Side-chain substitutions in a nanobody against a MerR family regulator

The target was a MerR family transcriptional regulator from Salinisphaera, possibly a single domain of it: MSDIHAPSLVCEHLPGDHTVSLGQLARACDMHAEWIIELVEHGVIEPAARHRGPQDVTVWYFSTTHLVRARRAARLHRDLAVNTPGLALALELMDEITTLRAELDATRERTPPASARD

The starting binder was a nanobody of 117 residues: EVQLVESGGGLVQPGGSLRLSCVGSGRTDDISVMGWYRQAPGQEPEFLARINIYGNIKYADSVKGRFTISRDLAKSTVYLQMDYLKPEDTAVYYCNARTLFEDGPAWGQGTQVTVSS

Predicted complex (target, then binder):
Amino acid sequence: MSDIHAPSLVCEHLPGDHTVSLGQLARACDMHAEWIIELVEHGVIEPAARHRGPQDVTVWYFSTTHLVRARRAARLHRDLAVNTPGLALALELMDEITTLRAELDATRERTPPASARD
Amino acid sequence: EVQLVESGGGLVQPGGSLRLSCVGSGRTDDISVMGWYRQAPGQEPEFLARINIYGNIKYADSVKGRFTISRDLAKSTVYLQMDYLKPEDTAVYYCNARTLFEDGPAWGQGTQVTVSS
């Protein structure tokens, strides 16, 4: 009784980082595995890839970073009806804005943290 | 909203090492950047390091090569490994985090690090 929607790629456990399976990503996003594959194909998440054997078979290795990013993609997809190429762009822009604001804070921040003052 | 709690500060001898932790709670799925600052008495706060969800890291020149930032995204936790500590590293160390939809960062309460000579 194999799942015909299962990807041909195999997610293998990696030392030192908790390995997240394709099924775990799909369940965490409340989406099918095919949707996770679409995220990878459009660069929304970029798992580590290794080529195994002389046939150069690609095996994807997912991390908790990919889990967090996939869940963000799912929220944007659900809430804003953003298609997969749009998800790649939206997430990159949102993270860039946040990074630029953090850089600005590091350059201009001269006051103690607000929570520490009151 | 996000709440941050630092831990791991304390007293250490010069040349020693210390690992700080900062745990986020609340709406942690929105965190895009986490970072570390420090403030010594009578001085301006100093940026030390930050890491985003892509894994991109930036260090201040003053600590590059001695401090290492890392994270556990599943636990919304960022770490600062501090090696080869010097008396001038004595300060209150603060964690912060920026989120997708808020203008300002969230800050922790701070943890004291004292390097005694």

The site was mostly helical, spanning target residues Thr64 to Leu76 and Leu91 to Ala106, with outlying positions such as Asp17, Arg110 and Pro112. Numbering is sequential along each chain and follows no antibody scheme. Nothing was measured experimentally, so all structures and binding effects are computational predictions.

Each mutant was compared with the parent sequence, meaning the best design up to that point. The first parent was the starting nanobody, which the model could not place reliably on the target.

Asp30Asn, in CDR1, was predicted to impair binding. It replaced a carboxylate with a neutral amide of similar size. Neither version had a dependable pose, so no contact could explain the result.

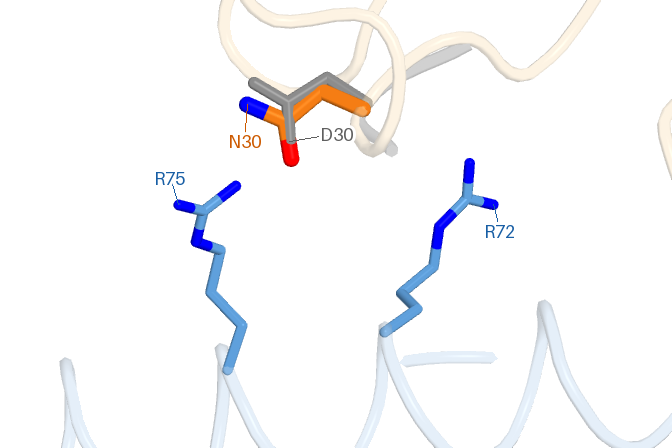
Asp30Asn with target Arg72 and Arg75, showing the old side chain in gray, the new one in orange and target residues in blue. Here and below, any dashes link polar atoms that lie close in one sampled model; the description keeps to bonds found in a majority of the models.

Arg98Lys/Phe101Lys, in CDR3, was expected to hurt binding. One substitution kept a positive charge and the other put a charge in place of an aromatic ring. Placement remained uncertain, and their effects could not be separated.

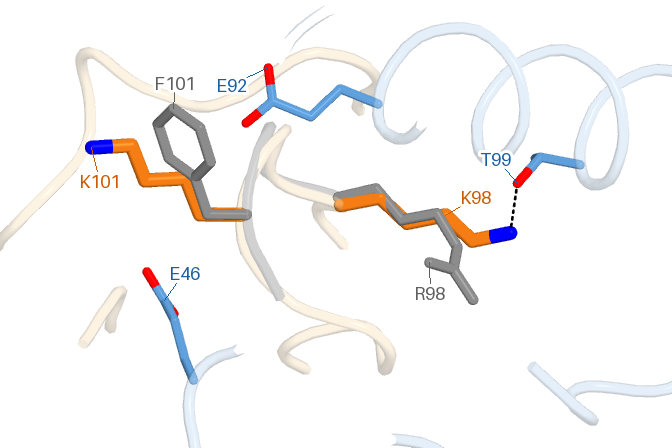
Arg98Lys/Phe101Lys with target Glu46, Glu92 and Thr99, the old binder laid onto the new pose.

Arg27Lys/Ile31Glu left predicted binding about the same. CDR1 became more acidic, but the nanobody still had no well-defined position, and the parent was retained.

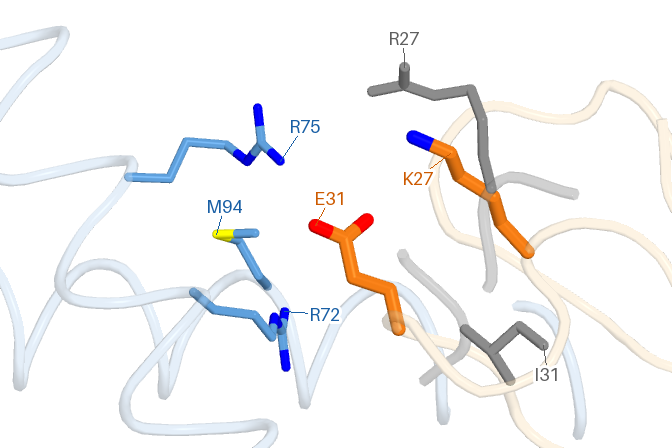
Arg27Lys/Ile31Glu with target Arg72, Arg75 and Met94.

Arg50Trp, in CDR2, was predicted to improve binding. A credible pose emerged, with the indole lying against target Thr99, Ala102 and Glu103. A broad, rigid ring probably covered this stretch of helix better than a flexible, charged arginine. This mutant became the parent sequence.

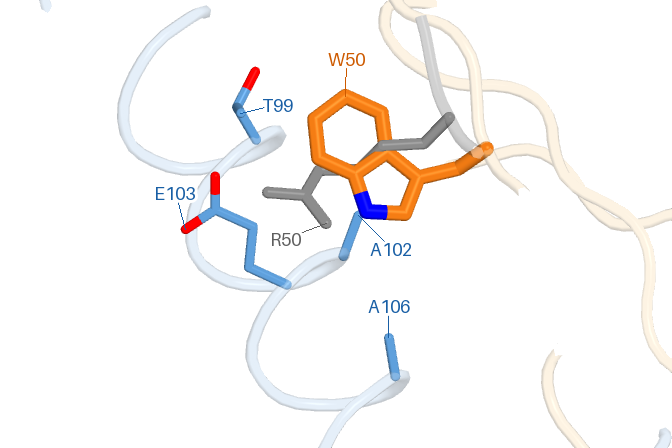
Arg50Trp with target Thr99, Ala102, Glu103 and Ala106.

Arg27Gln had essentially no predicted effect. The CDR1 arginine had sat near target Arg75, a pairing of like charges, while glutamine made no lasting contact. Any repulsion apparently cost little, and the substitution was not kept.

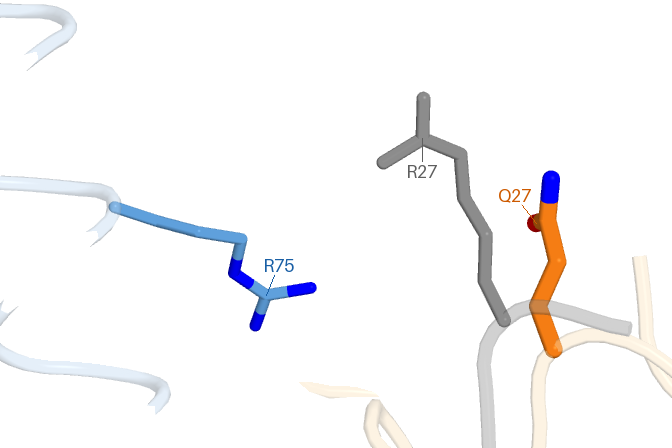
Arg27Gln with target Arg75.

Ile53Arg/Phe101Leu was less likely to bind, by the model. In the parent, the backbone of Ile53 in CDR2 hydrogen-bonded to target Thr65, and Phe101 in CDR3 rested on target Met94. The mutant had no reliable pose. Either the added charge or the missing ring could have been responsible.

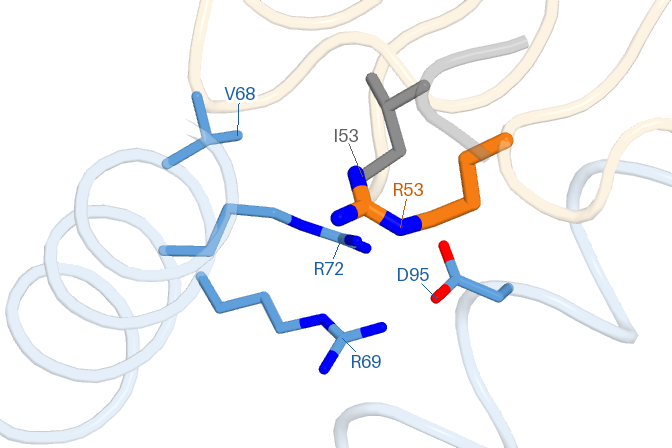
Ile53Arg with target Val68, Arg69, Arg72 and Asp95.

Gly55Arg/Arg98Val was predicted to improve binding greatly. In CDR2, Gly55 had made no steady contact, and its replacement only grazed target Asp17. In CDR3, Arg98 had lain against target Arg101 and Ala102 and formed a salt bridge with target Asp105, at the price of bringing two arginines together. Valine gave up both charge interactions and fitted against target Thr98, Arg101 and Ala102.

Elsewhere, binder Ser32 moved its hydrogen bond from target Arg72 to Thr98, and binder Ile53 gained packing against target Thr65. A compact nonpolar group at binder position 98 plausibly suited the helix surface, although neither substitution was tested alone. Both entered the parent sequence.

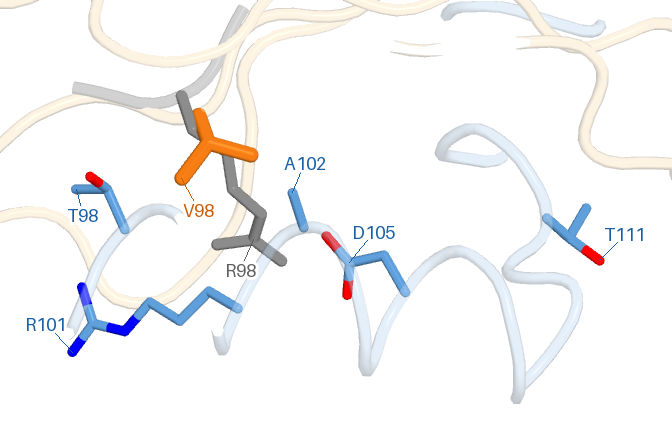
Arg98Val with target Thr98, Arg101, Ala102, Asp105 and Thr111.

For Val33Asn, in CDR1, the predicted effect was strongly negative. Valine had sat against target Thr98 and Ala102, and with asparagine the model could no longer settle on a pose. An amide needs hydrogen-bond partners when buried, which this methyl-bearing patch may not have supplied.

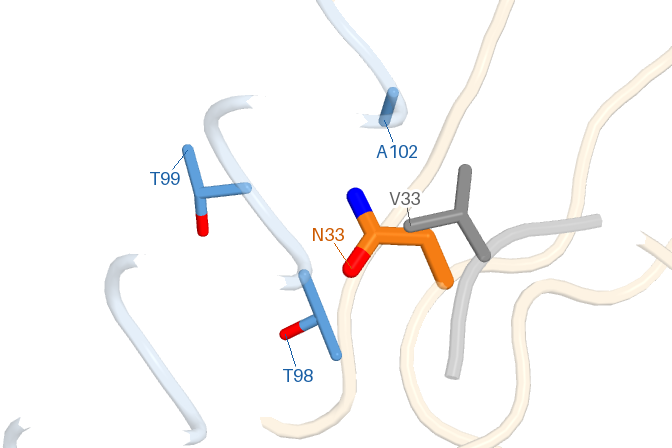
Val33Asn with target Thr98, Thr99 and Ala102.

Val98Trp was expected to hurt binding. The indole still touched target Arg101 and Ala102 and reached Asp105, but lost valine's contact with target Thr98. Binder Tyr37, in the framework, exchanged its hydrogen bonds to the backbone of target Asp105 and Ala106 for one to the Asp105 side chain. Binder Pro45 and Trp50 gained contacts with target Pro112 and Glu103, respectively, yet the bulk seemed to disturb a better fit.

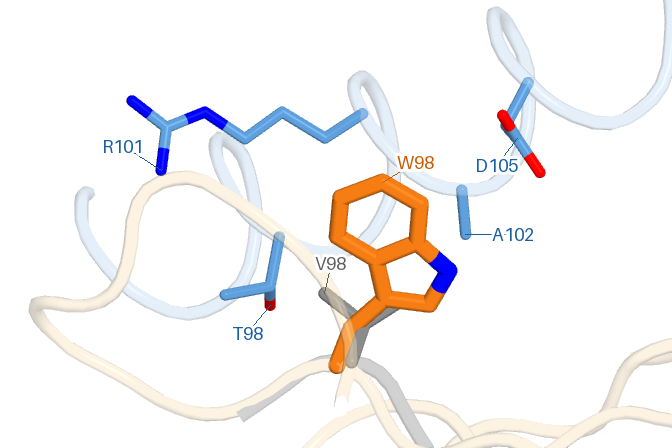
Val98Trp with target Thr98, Arg101, Ala102 and Asp105.

Val33Gly/Asn56Ile was far less likely to bind, by the model. Glycine lost the packing on target Thr98 and Ala102, and the nanobody adopted a different pose. Position 56, in CDR2, had no steady contact before or after. Together with Val33Asn, this suggested that the valine mattered, though a contribution from Ile56 could not be excluded.

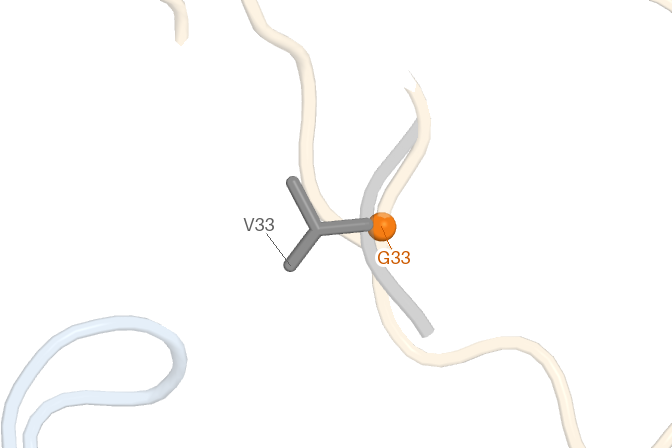
Val33Gly, with the old binder laid onto the new pose and no target residue close enough to draw.

Arg27Asn/Asp103His was roughly neutral for predicted binding. Binder position 27 left the neighborhood of target Arg75, while position 103, in CDR3, lost its salt bridge to target Arg101. The effects might have canceled, but the neutral Arg27Gln result suggested that both were small. The parent stayed as it was.

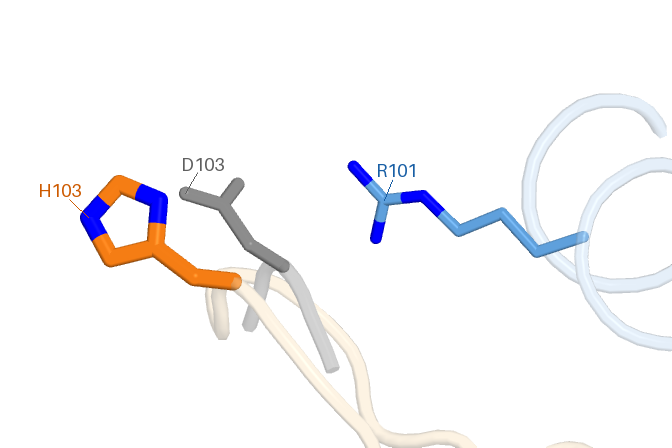
Asp103His with target Arg101.

Leu100Phe, in CDR3, was expected to help binding. Leucine had touched target Arg72 and Met94, and phenylalanine extended this to Leu91 and Asp95. Neighboring binder Phe101 gained packing on target Arg72 and Arg75, and binder Ser32 returned its hydrogen bond from target Thr98 to Arg72.

The larger ring probably filled the space between the helical segments more completely. That appeared to outweigh the loss of a salt bridge from binder Asp30 to target Arg75 and a backbone hydrogen bond from binder Glu102 to target Arg101. The mutant became the parent sequence.

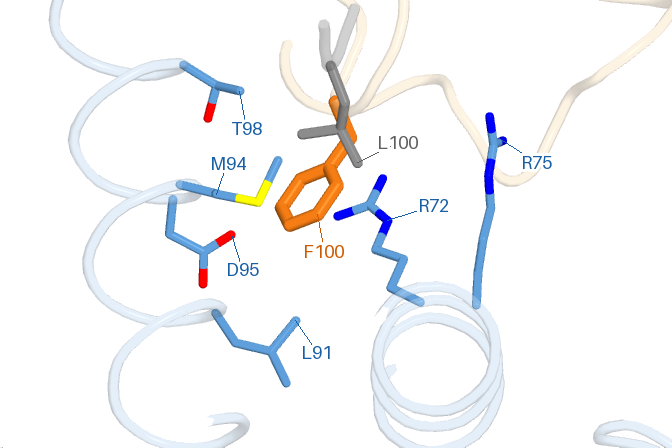
Leu100Phe with target Arg72, Arg75, Leu91, Met94, Asp95 and Thr98.

The predicted effect of Phe100Tyr was negative. The added hydroxyl hydrogen-bonded to target Arg72 and Asp95, and the ring gained target Thr98 but left Leu91. Binder Asp29, Ile31 and Ser32 all lost their hydrogen bonds to target Arg72, although binder Asp30 and Ser32 regained target Arg75 and Thr98, respectively. The hydroxyl may have competed with CDR1 for Arg72, showing how a new hydrogen bond can cost existing ones.

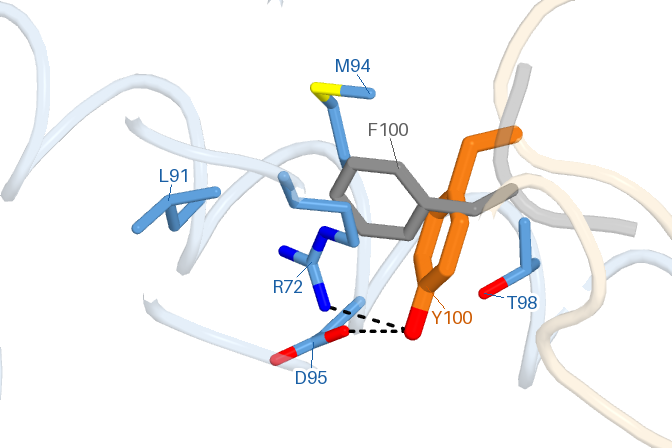
Phe100Tyr with target Arg72, Leu91, Met94, Asp95 and Thr98.

Trp50Arg/Phe100Leu, which restored two starting residues, was predicted to impair binding. Arg50 kept target Ala102 and Glu103 but lost Thr99, and Leu100 lost target Leu91 and Asp95. Binder Lys58 also lost its salt bridge to target Glu103, and the return of two salt bridges elsewhere did not compensate. This agreed with the separate gains from each aromatic residue.

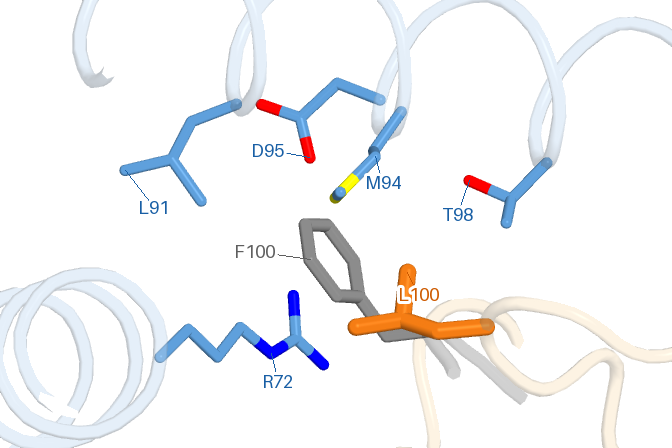
Phe100Leu with target Arg72, Leu91, Met94, Asp95 and Thr98.

Val98Asn/Phe100Trp was expected to hurt binding severely. Both CDR3 residues had been well packed, valine by target Ala102 and phenylalanine by target Leu91 and Met94, and the mutant had no trustworthy pose. Asparagine may have been too polar or tryptophan too large, but the pair could not distinguish these explanations.

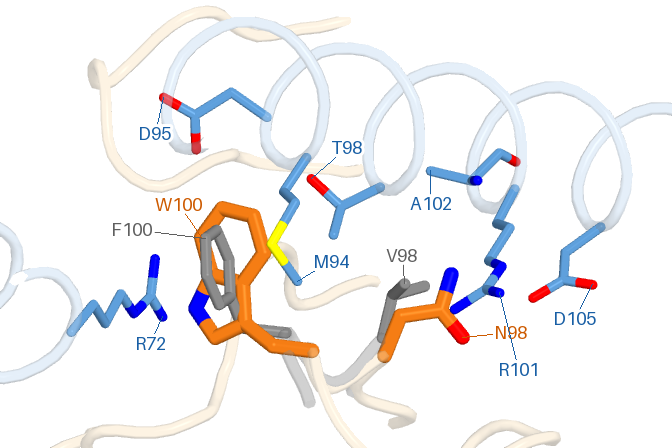
Val98Asn/Phe100Trp laid onto the parent's pose, with target Arg72, Met94, Asp95, Thr98, Arg101, Ala102 and Asp105.

Asp29Trp, in CDR1, was predicted to impair binding sharply. Aspartate had formed a salt bridge with target Arg71 and a backbone hydrogen bond to target Arg72. With tryptophan, no dependable pose remained. A small acidic residue probably suited this arginine-rich edge, while the indole removed the charge and may have distorted the loop.

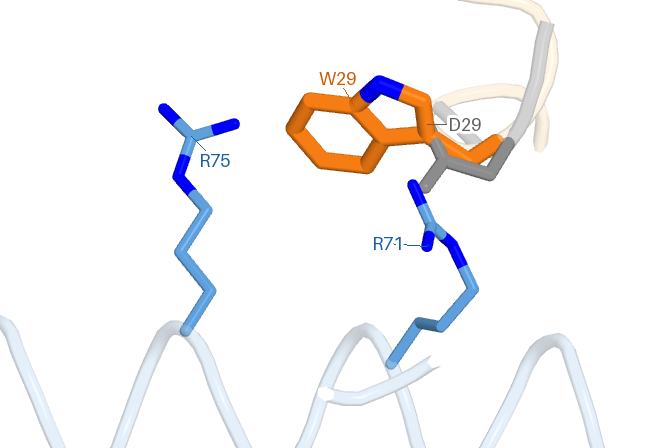
Asp29Trp laid onto the parent's pose, with target Arg71 and Arg75.

Phe101Leu on its own was less likely to bind, by the model. Phenylalanine had spanned target Arg72, Arg75, Leu76 and Met94, whereas leucine reached only Arg75. Binder Phe100 picked up target Leu76 and binder Asp30 regained its salt bridge to target Arg75, but these apparently could not replace a flat ring lying against both arginines and nonpolar side chains.

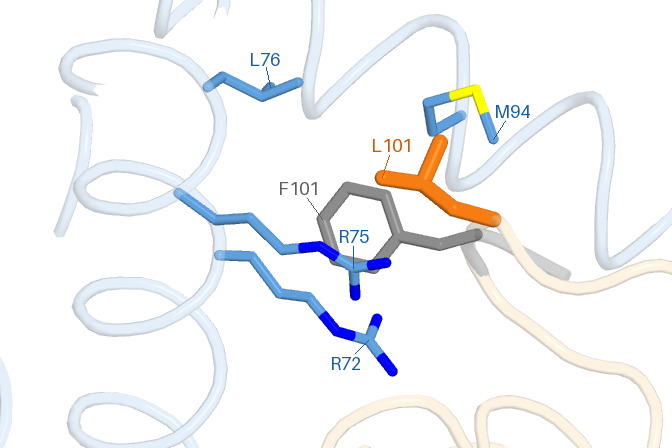
Phe101Leu with target Arg72, Arg75, Leu76 and Met94.

The best design overall was Arg50Trp/Gly55Arg/Arg98Val/Leu100Phe, which had a confidently modelled interface and was predicted to bind far better than the start: EVQLVESGGGLVQPGGSLRLSCVGSGRTDDISVMGWYRQAPGQEPEFLAWINIYRNIKYADSVKGRFTISRDLAKSTVYLQMDYLKPEDTAVYYCNAVTFFEDGPAWGQGTQVTVSS

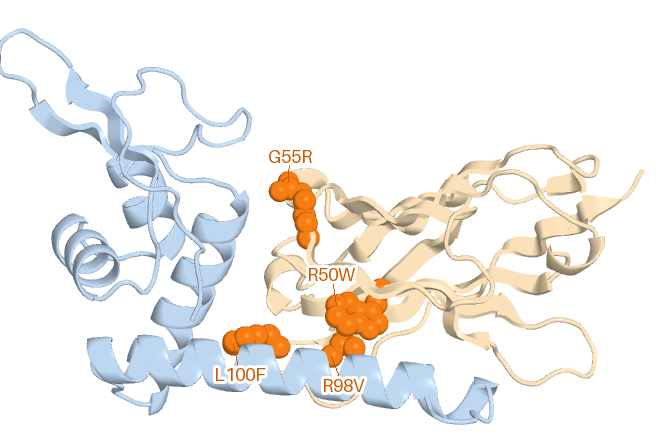
The final complex, with the target in pale blue, the binder in pale orange and side chains that differ from the start as orange spheres.

Against this target, the predictions favored nonpolar side chains matched in size to their sites. Binder positions 100 and 101 did best with phenylalanine, together covering target Arg72, Arg75, Leu76, Leu91, Met94 and Asp95. Compact valines at binder positions 33 and 98 suited the patch around target Thr98 and Ala102, with binder Trp50 alongside on target Thr99, Ala102 and Glu103.

Polar contacts surrounded this core. The model favored keeping binder Asp29 opposite target Arg71, along with the CDR1 hydrogen bonds to target Arg72. In the final complex, binder Arg55 and Lys58 formed salt bridges with target Asp17 and Glu103, binder Tyr54 hydrogen-bonded to target Arg69 and Asp95, and binder Tyr37 held the backbone of target Asp105 and Ala106, though none of these four was tested alone.

The predictions argued against asparagine, and probably glycine, at binder position 33, tryptophan at 29 or 98, tyrosine at 100, and leucine at 100 or 101. Removing the charge at binder position 27 offered no expected benefit. Added bulk or hydrogen bonds were worth little in the model when they displaced contacts that already fitted.